The surface this nanobody covers is a helical stretch and a neighboring loop on an archaeal DUF72 domain-containing protein. Structures and shifts in binding are all computed, and no experiment has checked them.

Target: MMGRMEIKVGCCGFPVGKSRYYRNFRLVEVNTTFYKYPRLTLMEKWRREAPEDFEFTVKANREITHLNKMDPEKSTRAIDKVVEICKKLRTRIVLLQTPASYKPSLPNIEKVGKILGIFIEKGIQPVYESRGEDWYKNEAPRLLRMKLKELDVPHVVDPLKYRPVYVGEVGYFRLHGLGKRMYRYDYSPEEHNEILRAIKNMNLKTAYILFNNIYMYSDALEFLDILQK

Starting nanobody: QVQLVESGGGLVQAGGSLRLSCAASGSISRSDIMGWYRQAPGKQRELVAAIINSRATLYADSVKGRFTISRDNAKNTVYLQMNSLKPGDTAVYYCNLDSGEYPNSPDYWGQGTQVTVSS

Structure prediction before any mutation:
């Protein structure tokens, strides 16, 4: 059963030195790109120093998702900068995460669709993470589903809290810790197994599992150990 | 099981109107997403309009202001009123139902009805 679904496990950012990280993992979500536009020469260096089979995913800059609030006209240059970073890292996947203040509405869902469409046109597969409970209430889940399904864009969730409104052959999951102390959380063995069960029920060809909590290095290692059993 | 039966297609002159109907039977919920897709020769199938709970609607940009989707929950029937038709609207129109119950839930499709808009 597990041999039919590829599960890729990593962390949001490098929690330890890169050489140590590469010994255990073949995936990282680059999060420094959310806060700044790293020099392209540095991104080239990262790609060159990483194992050939190592995969970088990129978190889109907050200028697109937080400052410009997914406005495609305001975001043209920001998108181009992110795309160039993705090219240097040979990235296949870009994460777009909007803040909880970005509420579900038809205009906002249309903006989401336009930004995602631009990344698709530029040859990079986007994945979309909505934040806030309002995205899981009323008609919002179905409206978002219609847009994401039209574009074949995975909905990114914490699988211990929500089910995605849409997945295709690829799923992308981010673990932020549970409870009121988001990020300050250490997952139990039972919770690791619950993550695995939730993902298996979706019949994915490929699942990306990214830990984003303080103990993400040890939790990601523990999750890898469960997959080897 | 869900079955979808379209009707109302045909030949119409540019500028004319048609009303498509899609009767749904089987295990149908008011929260199901229902809609219309179309496929012109040599092109991919595209969304035209969708409706959720008889209230929330979505339209393709190419049909906004000309097409109206509506739903009669008592009859489990969705309608597409097509006004100001253009030759570019020529396509096979398919009714679609998506429960959205699971992230990867399959769709149900009708067999399609031909709409031909002559210049």
């Amino acid at each position: 059963m597990m041999g039919r679904m590829e599960i890729k496990v990593g962390c949001c950012g490098f929690p330890v030195g890169k050489s140590r990280y590469y010994r255990n993992f073949r995936l990282v979500e680059v999060n420094t790109t959310f806060y700044k536009y790293p020099r392209l020469t540095l991104m080239e260096k990262w790609r060159r120093e990483a194992p050939e089979d190592f995969e970088f995913t990129v978190k889109a800059n907050r200028e697109i998702t937080h400052l410009n609030k997914m406005d495609p006209e305001k975001s043209t240059r920001a998108i181009d900068k992110v795309v160039e970073i993705c090219k240097k890292l040979r990235t296949r996947i870009v994460l777009l995460q909007t803040p909880a203040s970005y509420k579900p509405s038809l205009p906002n869902i249309e903006k989401v669709g336009k930004i995602l469409g631009i990344f698709i046109e530029k040859g990079i597969q986007p994945v979309y993470e909505s934040r806030g409970e309002d995205w899981y209430k009323n008609e919002a889940p179905r409206l978002l589903r219609m847009k994401l399904k039209e574009l074949d864009v995975p909905h990114v969730v914490d699988p211990l809290k929500y089910r995605p409104v849409y997945v295709g052959e690829v799923g992308y999951f981010r673990l932020h810790g549970l409870g009121k102390r988001m990020y300050r959380y250490d997952y139990s063995p039972e919770e690791h197994n619950e993550i695995l069960r939730a993902i298996k029920n979706m019949n994915l060809k490929t699942a990306y599992i990214l830990f984003n909590n303080i103990y993400m290095y040890s939790d990601a290692l523990e999750f890898l150990d469960i997959l080897q059993k | 099981q869900v079955q979808l039966v379209e009707s109302g297609g045909g030949l119409v002159q540019a500028g004319g109107s048609l009303r498509l109907s899609c009767a749904a039977s089987g295990s149908i919920s008011r929260s199901d997403i229902m809609g219309w897709y179309r496929q012109a020769p040599g092109k991919q199938r595209e969304l035209v309009a969708a409706i959720i709970n008889s209230r929330a609607t979505l339209y393709a940009d190419s049909v906004k202001g000309r097409f109206t989707i509506s739903r009669d929950n008592a009859k489990n029937t969705v309608y597409l009123q097509m006004n100001s038709l253009k030759p570019g609207d020529t396509a096979v129109y398919y009714c679609n139902l998506d429960s959205g119950e699971y992230p990867n839930s399959p769709d149900y499709w009708g067999q399609g009805t031909q709409v031909t808009v002559s210049s």

Numbering is sequential along each chain, with no antibody scheme. Substitutions are always in the binder and are made on the incumbent, the best design so far.

S31R, N53V and Y102I together make predicted binding much weaker. In the starting design, CDR1's S31 and CDR3's Y102 hydrogen-bond through backbone to the target's R142 and R145 respectively, while CDR2's N53 bonds to the target's E139. The variant cannot be placed reliably. Valine loses the polar side chain and arginine may repel the target's R142, but neither cause is isolated.

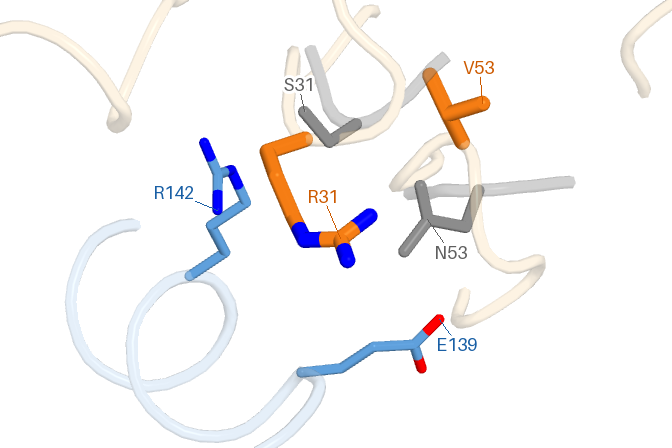
S31R and N53V near the target's E139 and R142, with the variant laid onto the earlier pose (old side chains gray, new ones orange, target residues blue). Dashes in these pictures mark polar contacts in a single prediction; the text goes by what most predictions agree on, which may be fewer bonds.

R55G with A56K, both in CDR2, is strongly favored by the calculation and becomes the incumbent. A56 simply rested against the target's E139. Lysine forms a salt bridge with it and also packs on the target's L106 and L143, a good use of a long aliphatic stem with a charged tip. The binder's S54 gains a hydrogen bond to that glutamate too. R55 only grazed the target and glycine makes no lasting contact, so lysine is the likelier contributor.

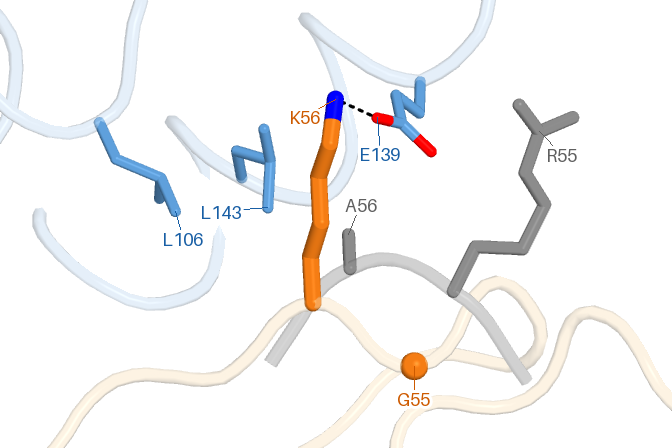
A56K and R55G with the target's L106, E139 and L143.

The calculation heavily disfavors I33W plus N96Y. CDR1's I33 lay against the target's R142 and M146, while CDR3's N96 just brushed the target's K149. No dependable pose emerges, perhaps because the aromatic rings need more room than this interface offers.

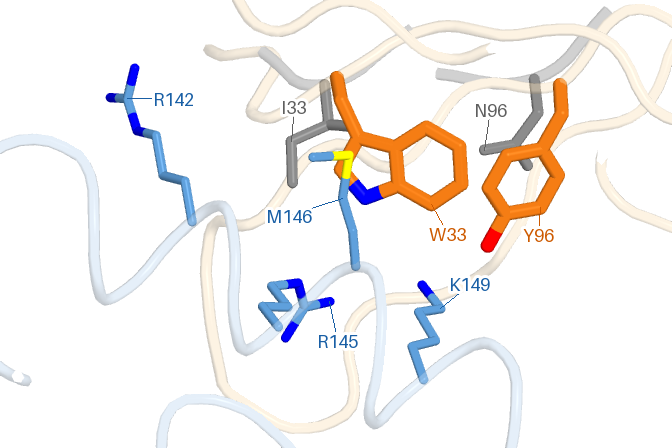
I33W and N96Y with the target's R142, R145, M146 and K149.

With A50V, N96R and D107S, predicted binding is far weaker. CDR2's A50 sat against the target's M146, and CDR3's D107 paired with the target's K149. The variant's placement is uncertain. Valine may crowd the methionine, and R96 would bring positive charge toward the lysine just as an acidic partner disappears.

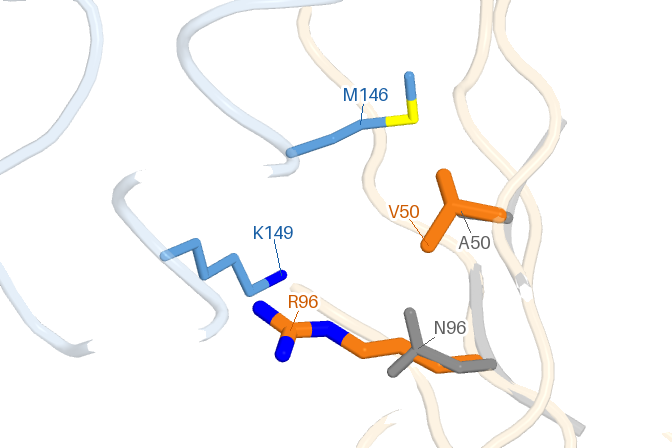
A50V and N96R near the target's M146 and K149, with the variant laid onto the earlier pose.

S31D with S105G gives stronger predicted binding, and both are kept. Before and after, binder positions 31 and 105 only skim the target's R142 and R145 respectively. Nearby, the binder's R30 and Y102 gain backbone hydrogen bonds to the target's R142 and R163, while CDR3's P103 loses one to the target's V167. Aspartate may suit the basic surroundings and glycine may let CDR3 resettle, but the direct contacts explain little.

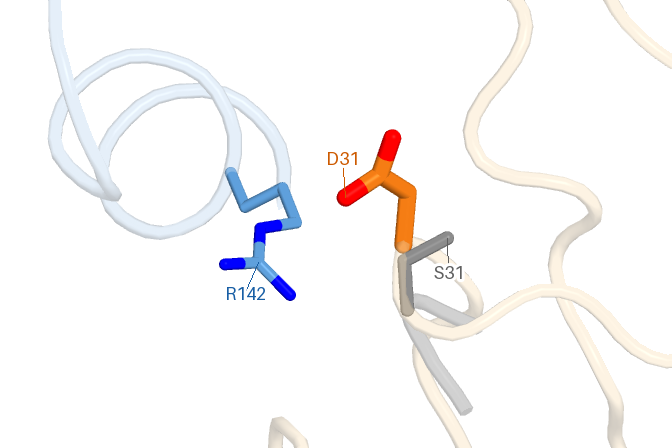
S31D beside the target's R142.

L58K, P103E and G105E are sharply disfavored by the calculation. CDR2's L58 covered the target's M146 and K147, P103 fitted against the target's P164, Y166, V167 and M202, and G105 lay near the target's R145. The model finds no convincing pose. Charging two nonpolar packing residues is a plausible cause, even though glutamate might seem attractive near arginine.

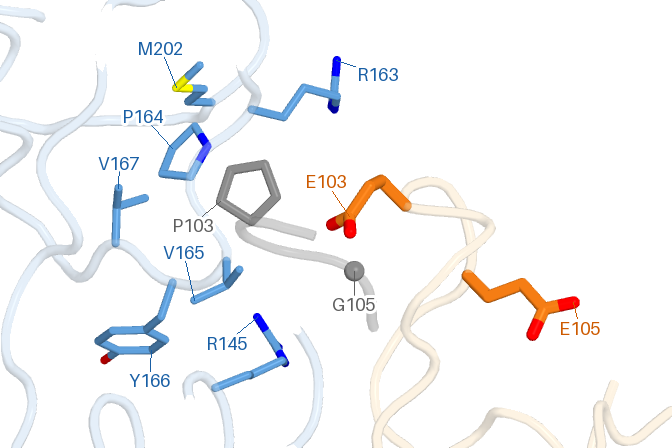
P103E and G105E near the target's R145, loop R163 to V167 and M202, with the variant laid onto the earlier pose.

Combining K56V and Y102D leaves predicted binding much weaker. V56 keeps contact with the target's L143 but loses L106 and the E139 salt bridge. D102 gains a salt bridge to the target's R163 while giving up tyrosine's packing on the target's P141 and V165. The new ion pair evidently does not cover the combined losses.

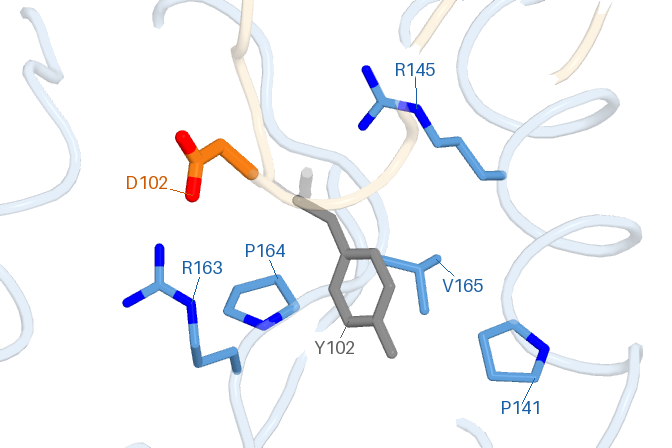
Y102D with the target's P141, R145, R163, P164 and V165.

T57V, Y102S and G105L also bring a large drop in predicted binding. Binder positions 57 and 105 remain marginal contacts, so their added hydrophobicity finds little to bury. S102 hydrogen-bonds to the target's R145 and R163 but lacks the ring's packing, and the binder's R30 and N53 lose their bonds to the target's R142. Polar contacts may be a poor replacement for this tyrosine.

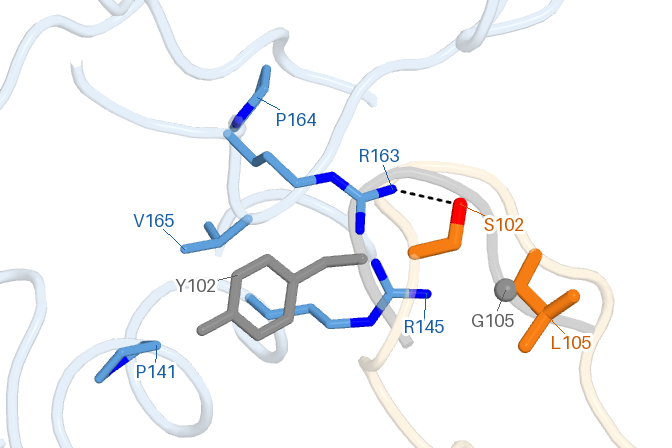
Y102S and G105L with the target's P141, R145, R163, P164 and V165.

For S54R with K56D, the calculation is strongly unfavorable. R54 upgrades serine's hydrogen bond with the target's E139 to a salt bridge, but D56 loses lysine's bridge and packs only on the target's L143. The binder's D31 also ends up near that glutamate, like charge against like. Supplying the positive charge from a neighboring position does not appear to be enough.

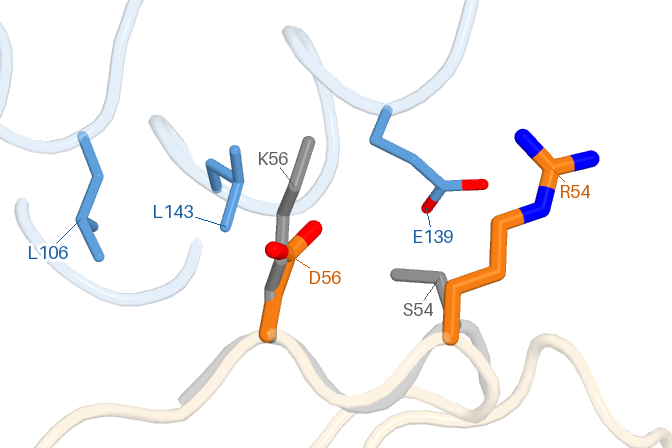
K56D and S54R with the target's L106, E139 and L143.

Predicted binding falls steeply with I33D and L58G. I33 packed on the target's R142, R145 and M146, and L58 on the target's M146 and K147. With no trustworthy pose, I can only infer that stripping nonpolar cover from the methionine costs more than an aspartate near the arginines could return.

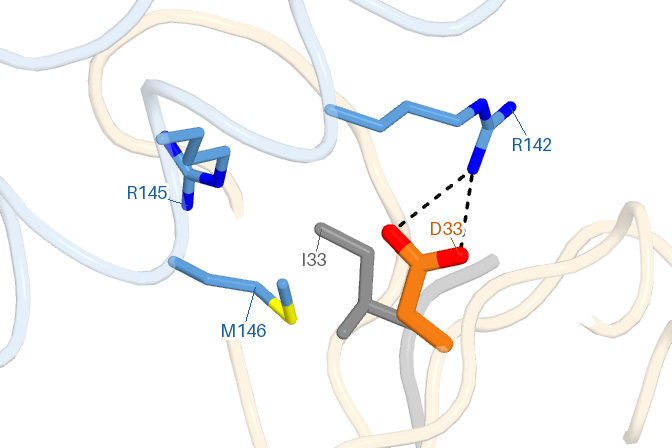
I33D with the target's R142, R145 and M146.

T57S, E101L and D107G are favored by the calculation and carried forward. Binder position 57 still only grazes the target's L106. In CDR3, L101 brushes the target's R163 where glutamate had no stable contact, and G107 gives up the salt bridge to the target's K149, so that bridge is dispensable here. The benefit may be indirect: P103 regains its backbone bond to the target's V167, the binder's N104 packs there, and D31 gains a backbone bond to the target's R142. However, R30 and Y102 lose their backbone bonds, and Y102 leaves the target's P141.

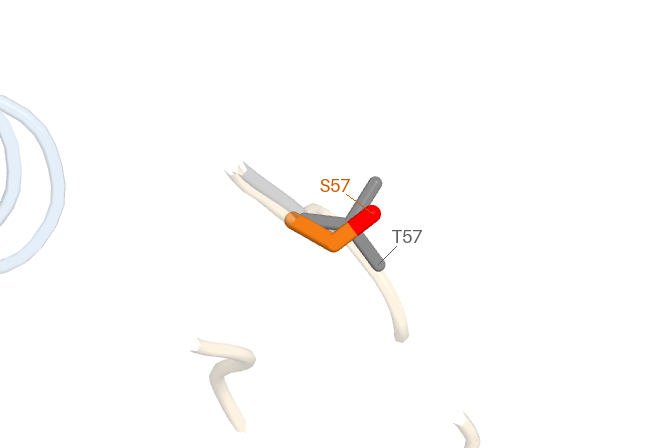
T57S, with no target residue close enough to be drawn.

N96G with D98S makes predicted binding far weaker. CDR3's D98 had formed salt bridges with the target's R145 and K149. The nanobody now adopts a different pose, with S98 just reaching the target's Y35 and G96 holding no contact. Since N96 was peripheral, D98 looks like the lost anchor, especially with D107 already gone.

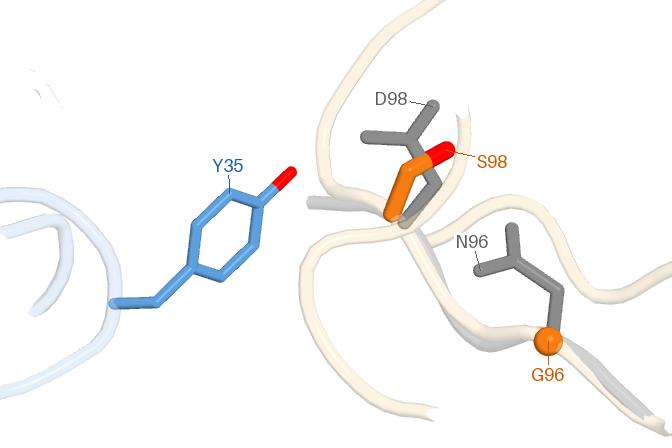
D98S and N96G with the target's Y35, the old binder laid onto the new pose.

K56H plus P103I is disfavored by a wide margin. H56 trades the salt bridge to the target's E139 for a hydrogen bond and loses contact with the target's L143. I103 packs more broadly, adding the target's R163, V167 and M202, but loses the backbone bond to V167. Binder D31 and N53 also lose hydrogen bonds to the target's R142. Proline's constrained backbone may matter more than extra contact area.

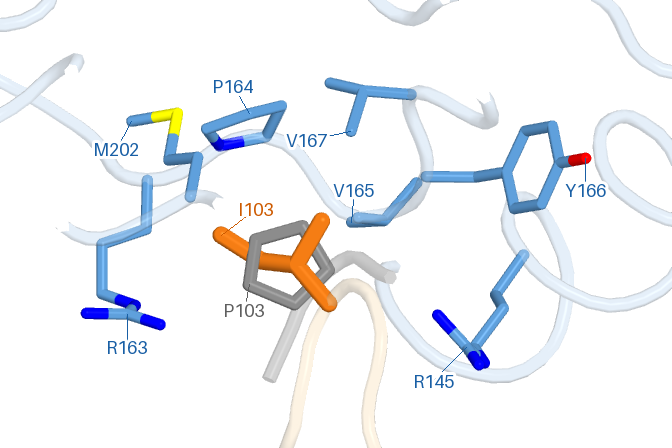
P103I with the target's R145, loop R163 to V167 and M202.

With R30K and D31I in CDR1, predicted binding is weaker. R30 had only skimmed the target's R142, whereas the incumbent's D31 holds it by both a salt bridge and a backbone bond. Neither replacement keeps a contact. The binder's D32 now packs on that arginine and N96 bonds to the target's K149, apparently too little to offset losing the aspartate.

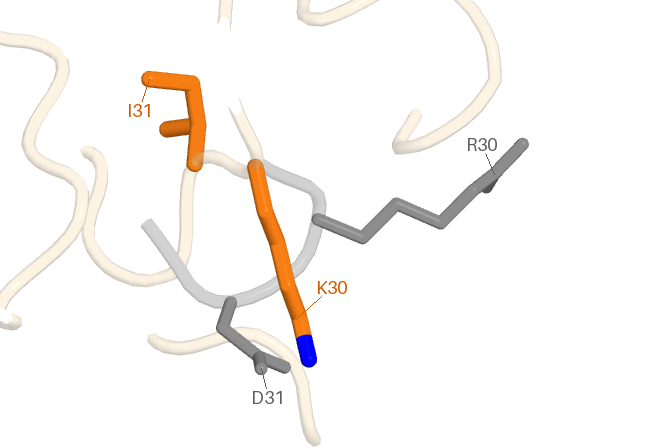
D31I and R30K, the old binder laid onto the new pose, with no target residue close enough to be drawn.

The best design overall carries S31D, R55G, A56K, T57S, E101L, S105G and D107G. Its interface is modelled with confidence, and its predicted binding is much stronger than the starting nanobody's.

Final nanobody: QVQLVESGGGLVQAGGSLRLSCAASGSISRDDIMGWYRQAPGKQRELVAAIINSGKSLYADSVKGRFTISRDNAKNTVYLQMNSLKPGDTAVYYCNLDSGLYPNGPGYWGQGTQVTVSS

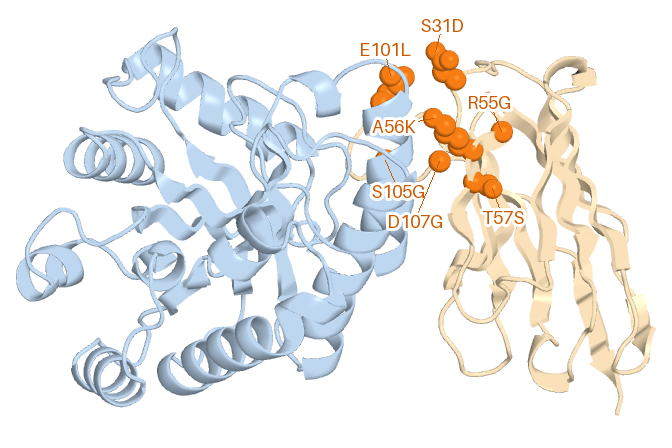
The whole final complex, target pale blue and binder pale orange, with side chains that differ from the start as orange spheres.

Since the substitutions came in groups, the lessons for single positions are inferences. The predictions favor a nonpolar center, with binder I33, A50, I52 and L58 around the target's M146, ringed by complementary charges. Those are binder K56 for the target's E139 and nearby leucines, D31 for the target's R142, and D98 for the target's R145 and K149. In CDR3 they favor proline at 103 against the target's loop, tyrosine at 102, and tolerate glycine at 105 and 107. Avoid adding bulk or charge to the center, shortening the side chain at 56, or giving up established packing for a new salt bridge.